Researcher: The binder covers a patch of strands and loops on the cytochrome c-type biogenesis protein H Ig-like domain-containing protein from Betaproteobacteria.

The target sequence is MRGSDKAAANAAVTGTVALGALAGKAPAPRDTVFIFARAVQGPRMPLAVLKRQGRDLPVTFTLDDTLALSPANRLSAHSEVMLEARISPGGTAMPHAGDLFGQAGPVALGSSDVWIVIDRTAP

The starting design, a three-helix minibinder of 69 residues, is MSEERIQRLIKELKEFYLRNSHKYDTDDIFLAMFSRAENIFPDDGSKEDLKRIFDELWKYIEKEEEKLQ

The predicted pose of the binder on its target:
């Protein structure tokens, strides 16, 4: 019975977002953390988007089709995806120089224990 | 949210995309549109309204990017 409830889990990616080496930079507790997937190739629009706060880090996530905003642009339509976590102090998600982010991938759908390490700054 | 406000937001987000598409990648703009729309819907929390808005935007952006090919 739990196996059939888990069929949708193969269309998901689970993992953890954590802070890495940031050379004296850190997110504020109320900064927004966007966690999202995009296609390895093809359209650049995000497939699934999740929000957390800086105080939540390190934080677990599950990205799946319930987080898709368009049925035509879903995580489950891809065998592999790229993942990103981005810190947005204003919550606007527009990139600014110095914003913190990290990437992981390509990862296969159904992957678990994926780590996205926030260890880069936007140019 | 009223239908009138939904259509106004869609128009504003399309204009936002057009203003920024030359400077930022589409995934960056999409995340900003998502955050902008969520700030307007904090009390409503209607996923259905957001899905309608972003389905319309996705179709619009897909067409605009085809024109650039």
């Amino acid at each position: 019975m739990r196996g059939s409830d888990k069929a949708a889990a193969n269309a998901a990616v689970t993992g953890t977002v954590a802070l890495g080496a940031l050379a004296g930079k850190a997110p504020a507790p109320r900064d927004t953390v966007f966690i999202f997937a995009r296609a390895v190739q093809g359209p650049r629009m995000p497939l699934a988007v999740l929000k957390r706060q800086g105080r939540d880090l390190p934080v677990t996530f599950t990205l799946d089709d319930t987080l898709a905003l368009s049925p035509a642009n879903r995580l489950s339509a891809h065998s592999e995806v790229m993942l990103e976590a981005r810190i947005s102090p204003g919550g606007t998600a527009m990139p600014h120089a110095g914003d913190l982010f990290g990437q992981a991938g390509p990862v296969a759908l159904g992957s678990s224990d994926v780590w996205i390490v926030i260890d880069r700054t936007a140019p | 949210m009223s239908e009138e406000r939904i259509q106004r937001l869609i128009k504003e987000l399309k204009e936002f995309y057009l203003r920024n598409s030359h400077k930022y990648d589409t995934d960056d703009i999409f995340l900003a549109m998502f955050s902008r729309a969520e700030n307007i819907f904090p009390d409503d929390g209607s996923k259905e309204d957001l899905k309608r808005i972003f389905d319309e935007l996705w179709k619009y952006i897909e067409k605009e990017e085809e024109k650039l090919q």

Modeller: The structures and binding changes are all computed predictions, not measurements. Each step alters the reference, the best binder so far, and is compared with it.

Researcher: In binder helix 2, Ile29 only grazes target Met94. What does Ile29Met do?

Modeller: It is expected to hurt, so the starting design remains the reference. No reliable bound arrangement emerges, leaving no contacts to explain why.

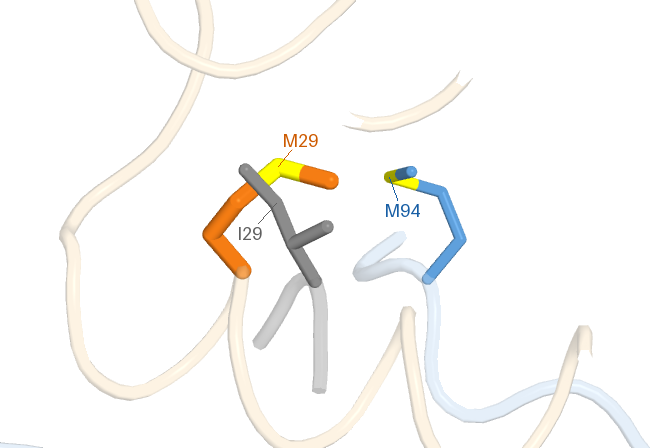
Ile29Met near target Met94, with the old side chain gray, the new one orange and target residues blue. Dashes in these pictures mark polar contacts in a single prediction; only those that persist from model to model count as bonds in the text.

Researcher: And Phe30Val, where the helix 2 ring rests against target Met45 and Pro46?

Modeller: The prediction is about level, and a tie leaves the reference unchanged. Valine reaches both partners, so a smaller nonpolar group seems sufficient.

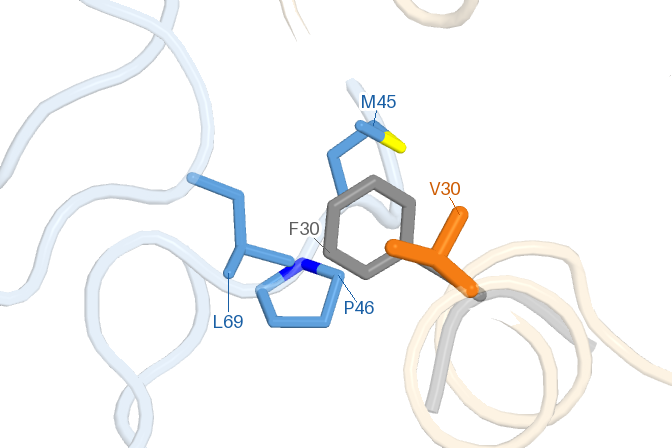
Phe30Val with target Met45, Pro46 and Leu69.

Researcher: Binder Phe54, in helix 3, lies against target Leu69. How does Phe54Tyr fare?

Modeller: It comes out behind in the prediction and is dropped. The binder's placement becomes uncertain; perhaps a hydroxyl suits this nonpolar spot poorly.

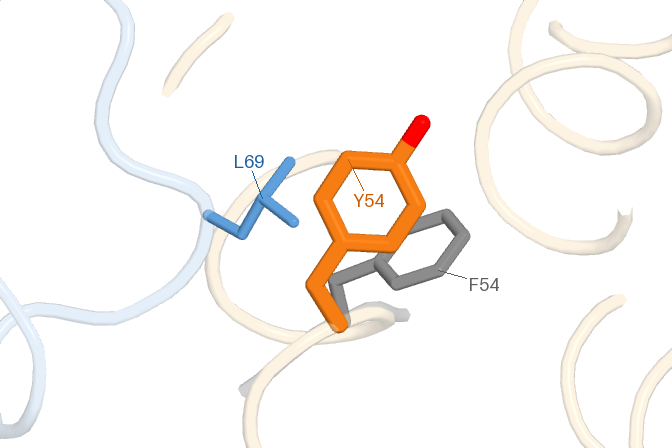
Phe54Tyr with target Leu69.

Researcher: What about Phe34Ile? That helix 2 ring touches target Val49, Lys51 and Leu69.

Modeller: The calculation disfavors it, so phenylalanine stays. There is no dependable model of the complex, though a shorter, branched side chain might fail to span those partners.

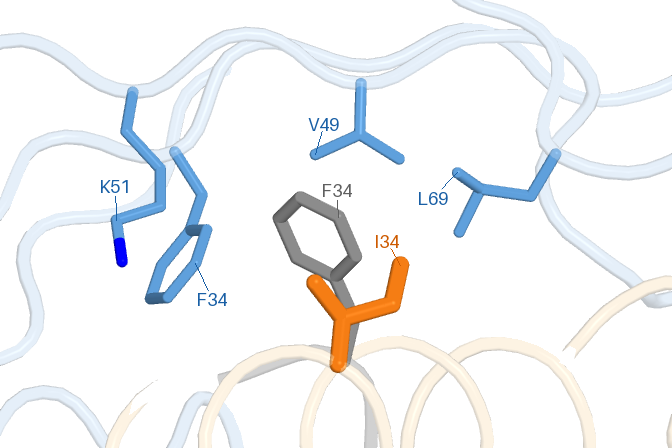
Binder Phe34Ile with target Phe34, Val49, Lys51 and Leu69.

Researcher: Trp58Thr replaces a helix 3 residue covering target Met45, Ser70, Ala72 and Asn73. What follows?

Modeller: Predicted binding hardly moves. Threonine retains only target Met45, suggesting that tryptophan's other contacts add little overall.

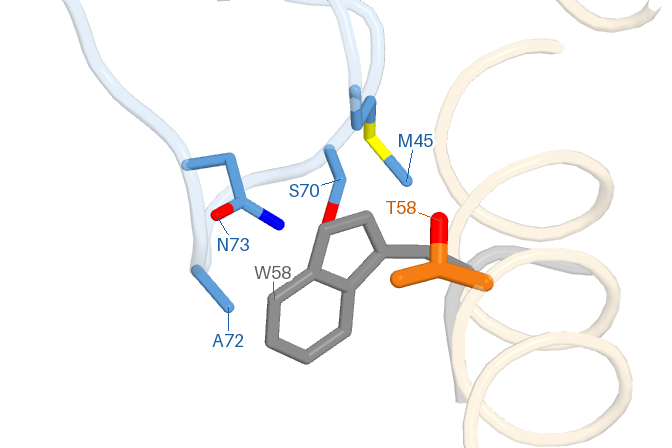
Trp58Thr with target Met45, Ser70, Ala72 and Asn73.

Researcher: Binder Glu38, in helix 2, forms a salt bridge with target Lys51. What of Glu38Thr?

Modeller: The predicted effect is neutral. Binder Thr38 and Asn39 both hydrogen-bond to that lysine, and new contacts form with target Met45 and Leu69, possibly offsetting the lost charge pair.

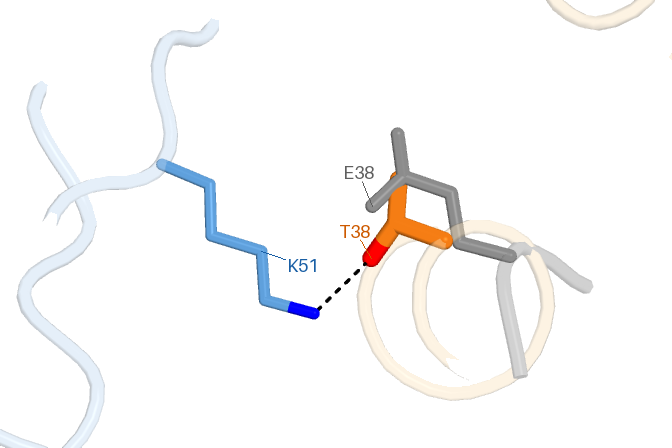
Glu38Thr with target Lys51.

Researcher: Back at the ring against target Leu69, how does Phe54Met compare?

Modeller: It roughly ties in the calculation. Methionine keeps that contact, although contacts with target Pro46 and Ala72 lapse elsewhere. Given the tyrosine result, nonpolar character may matter more here than a ring.

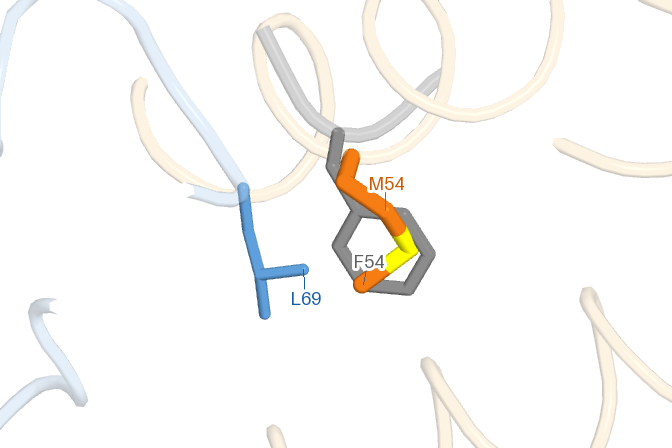
Phe54Met with target Leu69.

Researcher: In helix 1, binder Phe16 leans on target Met94. What does Phe16Leu give?

Modeller: Much the same predicted binding. Leucine makes no persistent contact with the target, so the ring's contact looks dispensable.

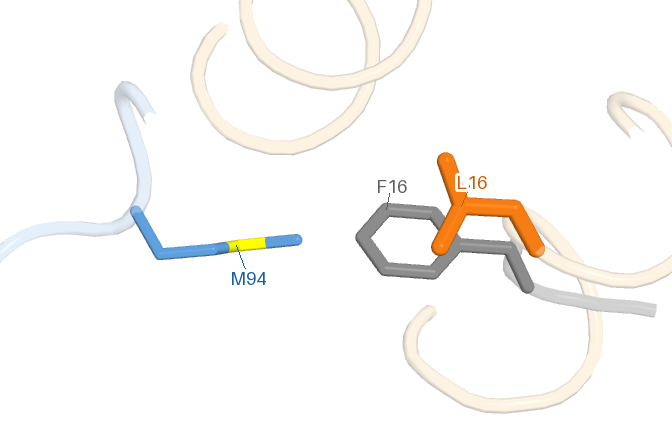
Phe16Leu with target Met94.

Researcher: And Phe16Tyr, at that same contact with target Met94?

Modeller: It is predicted to bind worse and is set aside. The binder cannot be placed reliably. Since leucine is tolerated, the hydroxyl's polarity or added bulk may be responsible.

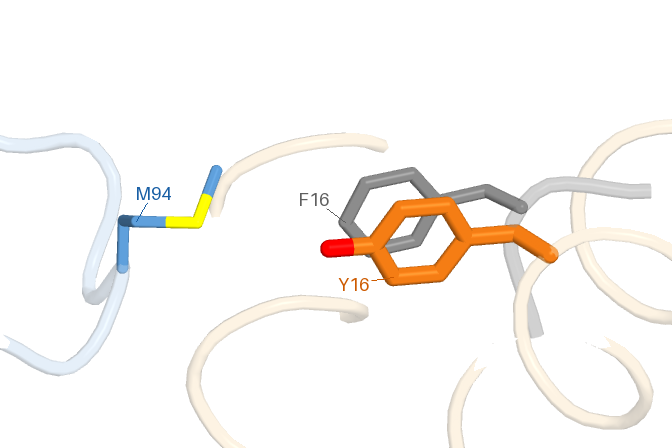
Phe16Tyr with target Met94.

Researcher: Phe16Leu/Ile29Val changes two neighbors of target Met94, one in firm contact and one marginal. What happens?

Modeller: The pair comes out about even in the prediction. Neither new residue stays in touch with the target. Among other shifts, binder Leu31 trades target Pro46 for target Phe34, and binder Asp27 approaches the like-charged target Glu84. The interface apparently accommodates both smaller side chains.

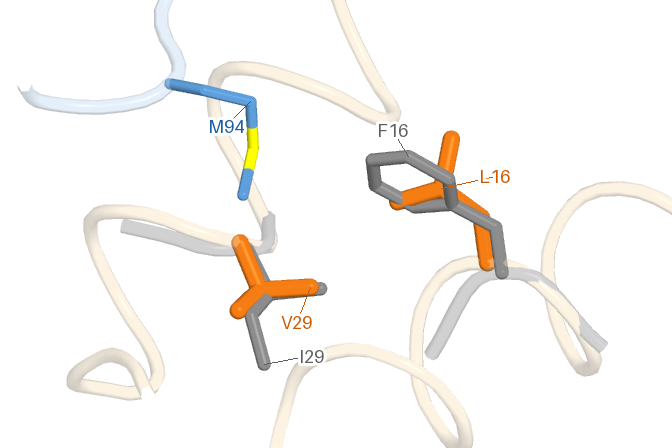
Phe16Leu/Ile29Val with target Met94.

Researcher: Binder Asp27, in helix 2, has salt bridges to target Arg38 and Arg44 and touches target Pro46. What about Asp27Trp?

Modeller: The calculation has no real preference. Tryptophan lies against target Arg38, Arg44, Met45 and Pro46, so broad packing may substitute for charge pairing.

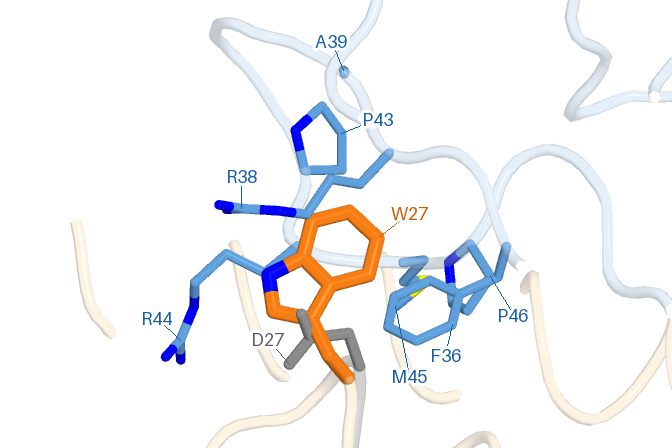
Asp27Trp with target Arg38, Arg44, Met45 and Pro46.

Researcher: The binder's own Lys51, in helix 3, just brushes target Ala68 and Leu69. How does Lys51His do?

Modeller: It is expected to help and becomes the reference. Histidine hydrogen-bonds to the backbone of target Ala68 and rests against target Pro71. That closer fit to the loop plausibly outweighs losses elsewhere, including binder Asp25's salt bridge to target Arg44.

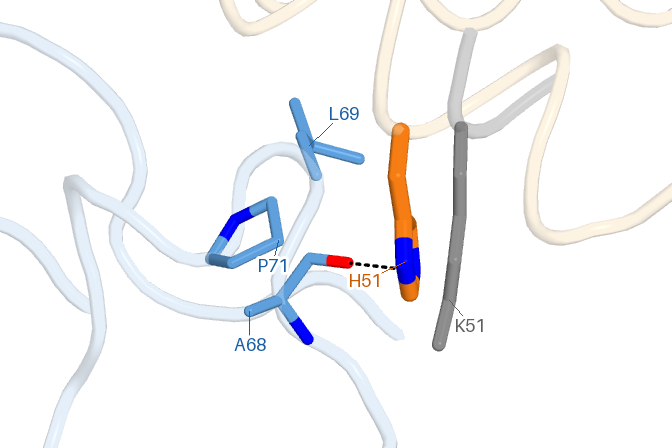
Binder Lys51His with target Ala68, Leu69 and Pro71.

Researcher: One helical turn along, binder Asp55 hydrogen-bonds to target Ser70. What does Asp55Ser change?

Modeller: Little in predicted binding, so it is not kept. Serine preserves the hydrogen bond, which apparently needs no negative charge.

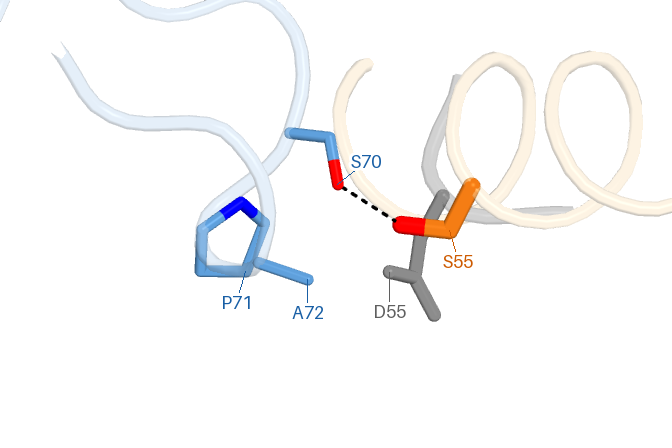
Asp55Ser with target Ser70, Pro71 and Ala72.

Researcher: And Asp55Thr, at the same bond to target Ser70?

Modeller: This step comes out ahead in the prediction and is carried forward. The bond persists, and binder His51 gains contact with target Leu69. Serine does both too, so the contacts don't explain the difference; threonine's extra methyl group may improve the local fit.

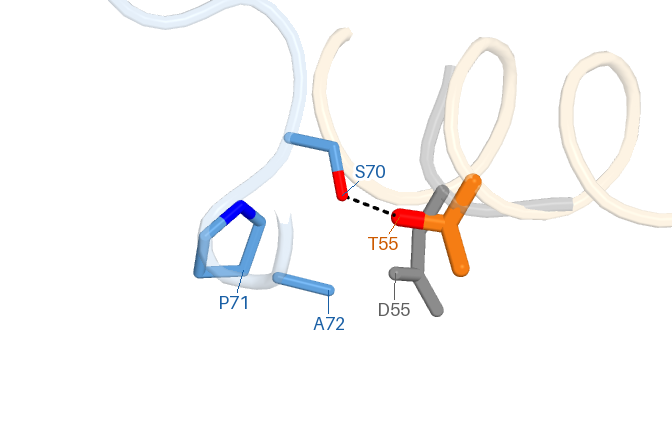
Asp55Thr with target Ser70, Pro71 and Ala72.

Researcher: Binder Tyr24, in a loop, sits against target Met94 and Pro95. What is the effect of Tyr24Lys?

Modeller: The predicted effect is strongly negative, so tyrosine stays. Lysine touches both partners and even hydrogen-bonds to the proline's backbone. A flexible, charged chain is probably a poor substitute for a ring on this nonpolar surface.

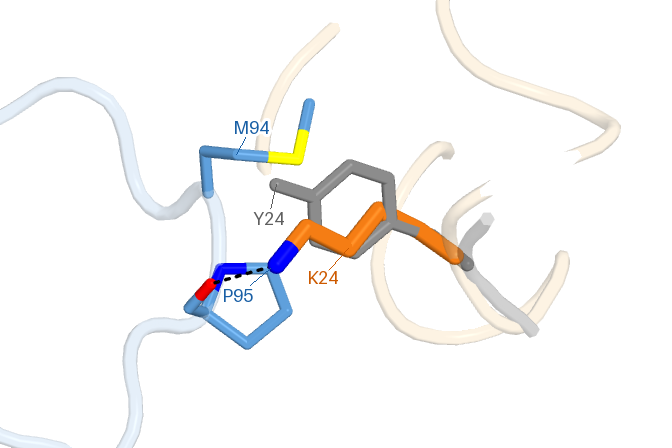
Tyr24Lys with target Met94 and Pro95.

Researcher: Consider Ser35Glu/Glu38Met in helix 2. The serine touches target Phe34 and Thr92 and hydrogen-bonds to the backbone of target Gly91, while the original glutamate pairs with target Lys51.

Modeller: The pair is predicted to bind far worse and is discarded. Binder Glu35 still packs there but loses the hydrogen bond, and Met38 finds no lasting partner on the target. Crowding a charge into the serine's place, leaving the lysine unpaired, or both could be responsible.

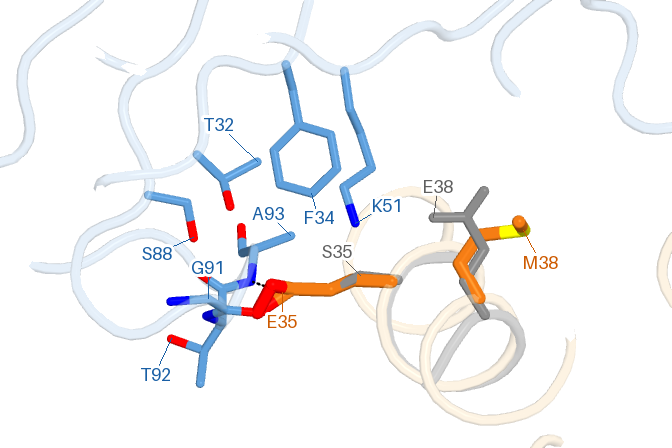
Ser35Glu/Glu38Met with target Phe34, Lys51, Gly91 and Thr92.

Researcher: Binder Phe30 now contacts target Arg44, Met45 and Pro46. What about Phe30Tyr?

Modeller: The calculation favors it, and it joins the reference. Its partners are unchanged, so they offer no explanation. A hydroxyl might suit the polar surroundings of the arginine.

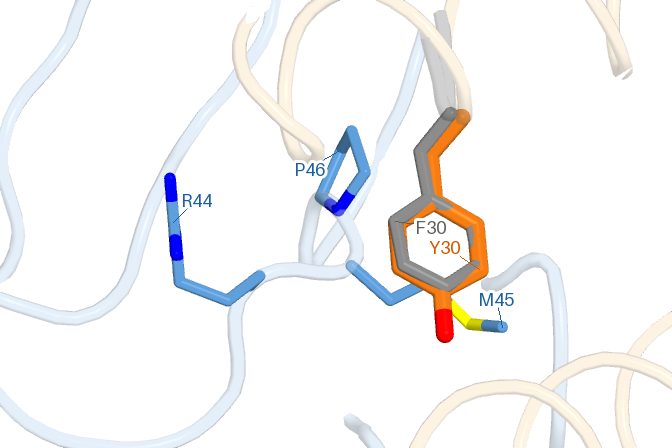
Phe30Tyr with target Arg44, Met45 and Pro46.

Researcher: Binder Phe34 currently meets target Val49 and Leu69. How does Phe34Leu fare?

Modeller: It is expected to hurt greatly and is not kept. Leucine reaches both partners, though binder Ser35 loses touch with target Phe34. With isoleucine also disfavored, the ring's size or flat shape seems important.

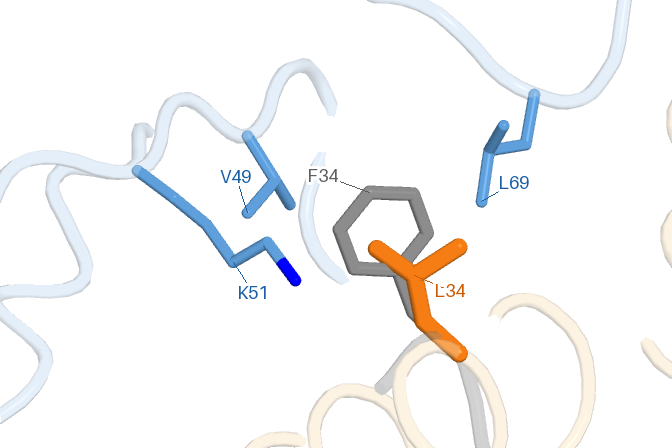
Binder Phe34Leu with target Val49, Lys51 and Leu69.

Researcher: What of Asp27Thr/Trp58Phe? The aspartate pairs with target Arg38 and Arg44, and the tryptophan now covers target Pro43, Met45, Ala72 and Asn73.

Modeller: The predicted effect is positive, and both replacements are kept. Threonine nestles against target Phe36 and Pro46 and hydrogen-bonds to the backbone of target Arg44, while phenylalanine retains tryptophan's partners. Binder Asp25 regains its salt bridge to target Arg44, and binder Glu62 reaches target Pro43. The fit around that loop may improve, but neither replacement can be credited alone.

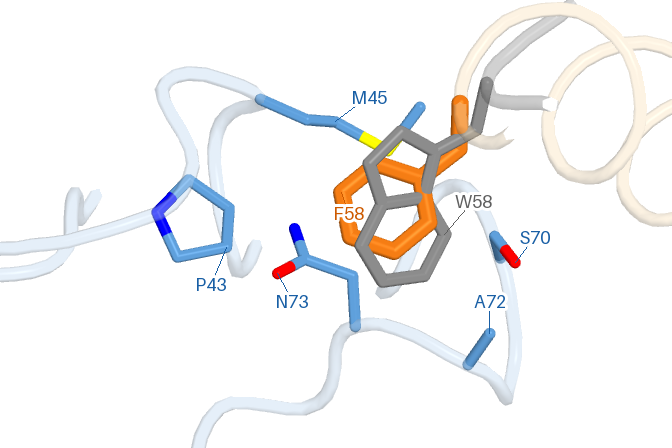
Trp58Phe with target Pro43, Met45, Ser70, Ala72 and Asn73.

Researcher: Which design is best overall?

Modeller: The one carrying Asp27Thr/Phe30Tyr/Lys51His/Asp55Thr/Trp58Phe. It is predicted to bind far better than the start, with a confidently modelled interface.

Its sequence is MSEERIQRLIKELKEFYLRNSHKYDTTDIYLAMFSRAENIFPDDGSKEDLHRIFTELFKYIEKEEEKLQ

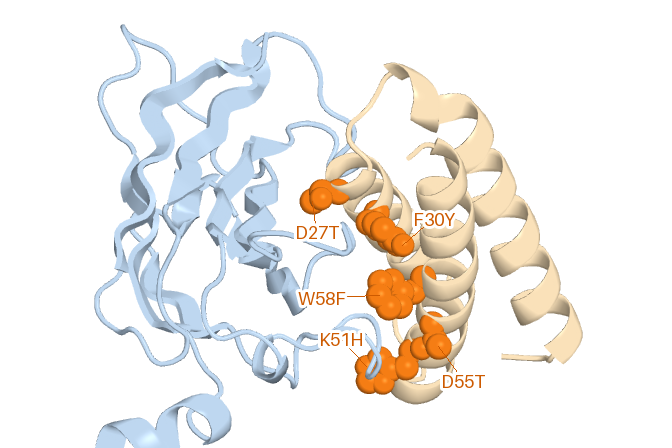
The final complex, with the target pale blue, the binder pale orange and side chains that differ from the start as orange spheres.

Researcher: What does this target want from a binder?

Modeller: The predictions favor aromatic rings over its nonpolar patches: binder Tyr24 on target Met94 and Pro95, binder Phe34 on target Val49 and Leu69, and binder Tyr30 along target Arg44 to Pro46. Facing the target loop from Ala68 to Pro71, they favor compact hydrogen-bonding residues, binder His51 and Thr55. Binder Thr27 and Phe58 are favored as a pair.

Binder Leu31's nonpolar packing and Asp28's salt bridge to target Arg86 appear in both the starting and final models, though no step tests them. Binder positions 16 and 54 tolerate some nonpolar alternatives, but tyrosine is disfavored at both. The predictions also argue against methionine at binder position 29, lysine at 24, leucine or isoleucine at 34, and Ser35Glu/Glu38Met together. Keeping the same contacts does not ensure the same predicted binding when a side chain's shape or charge changes.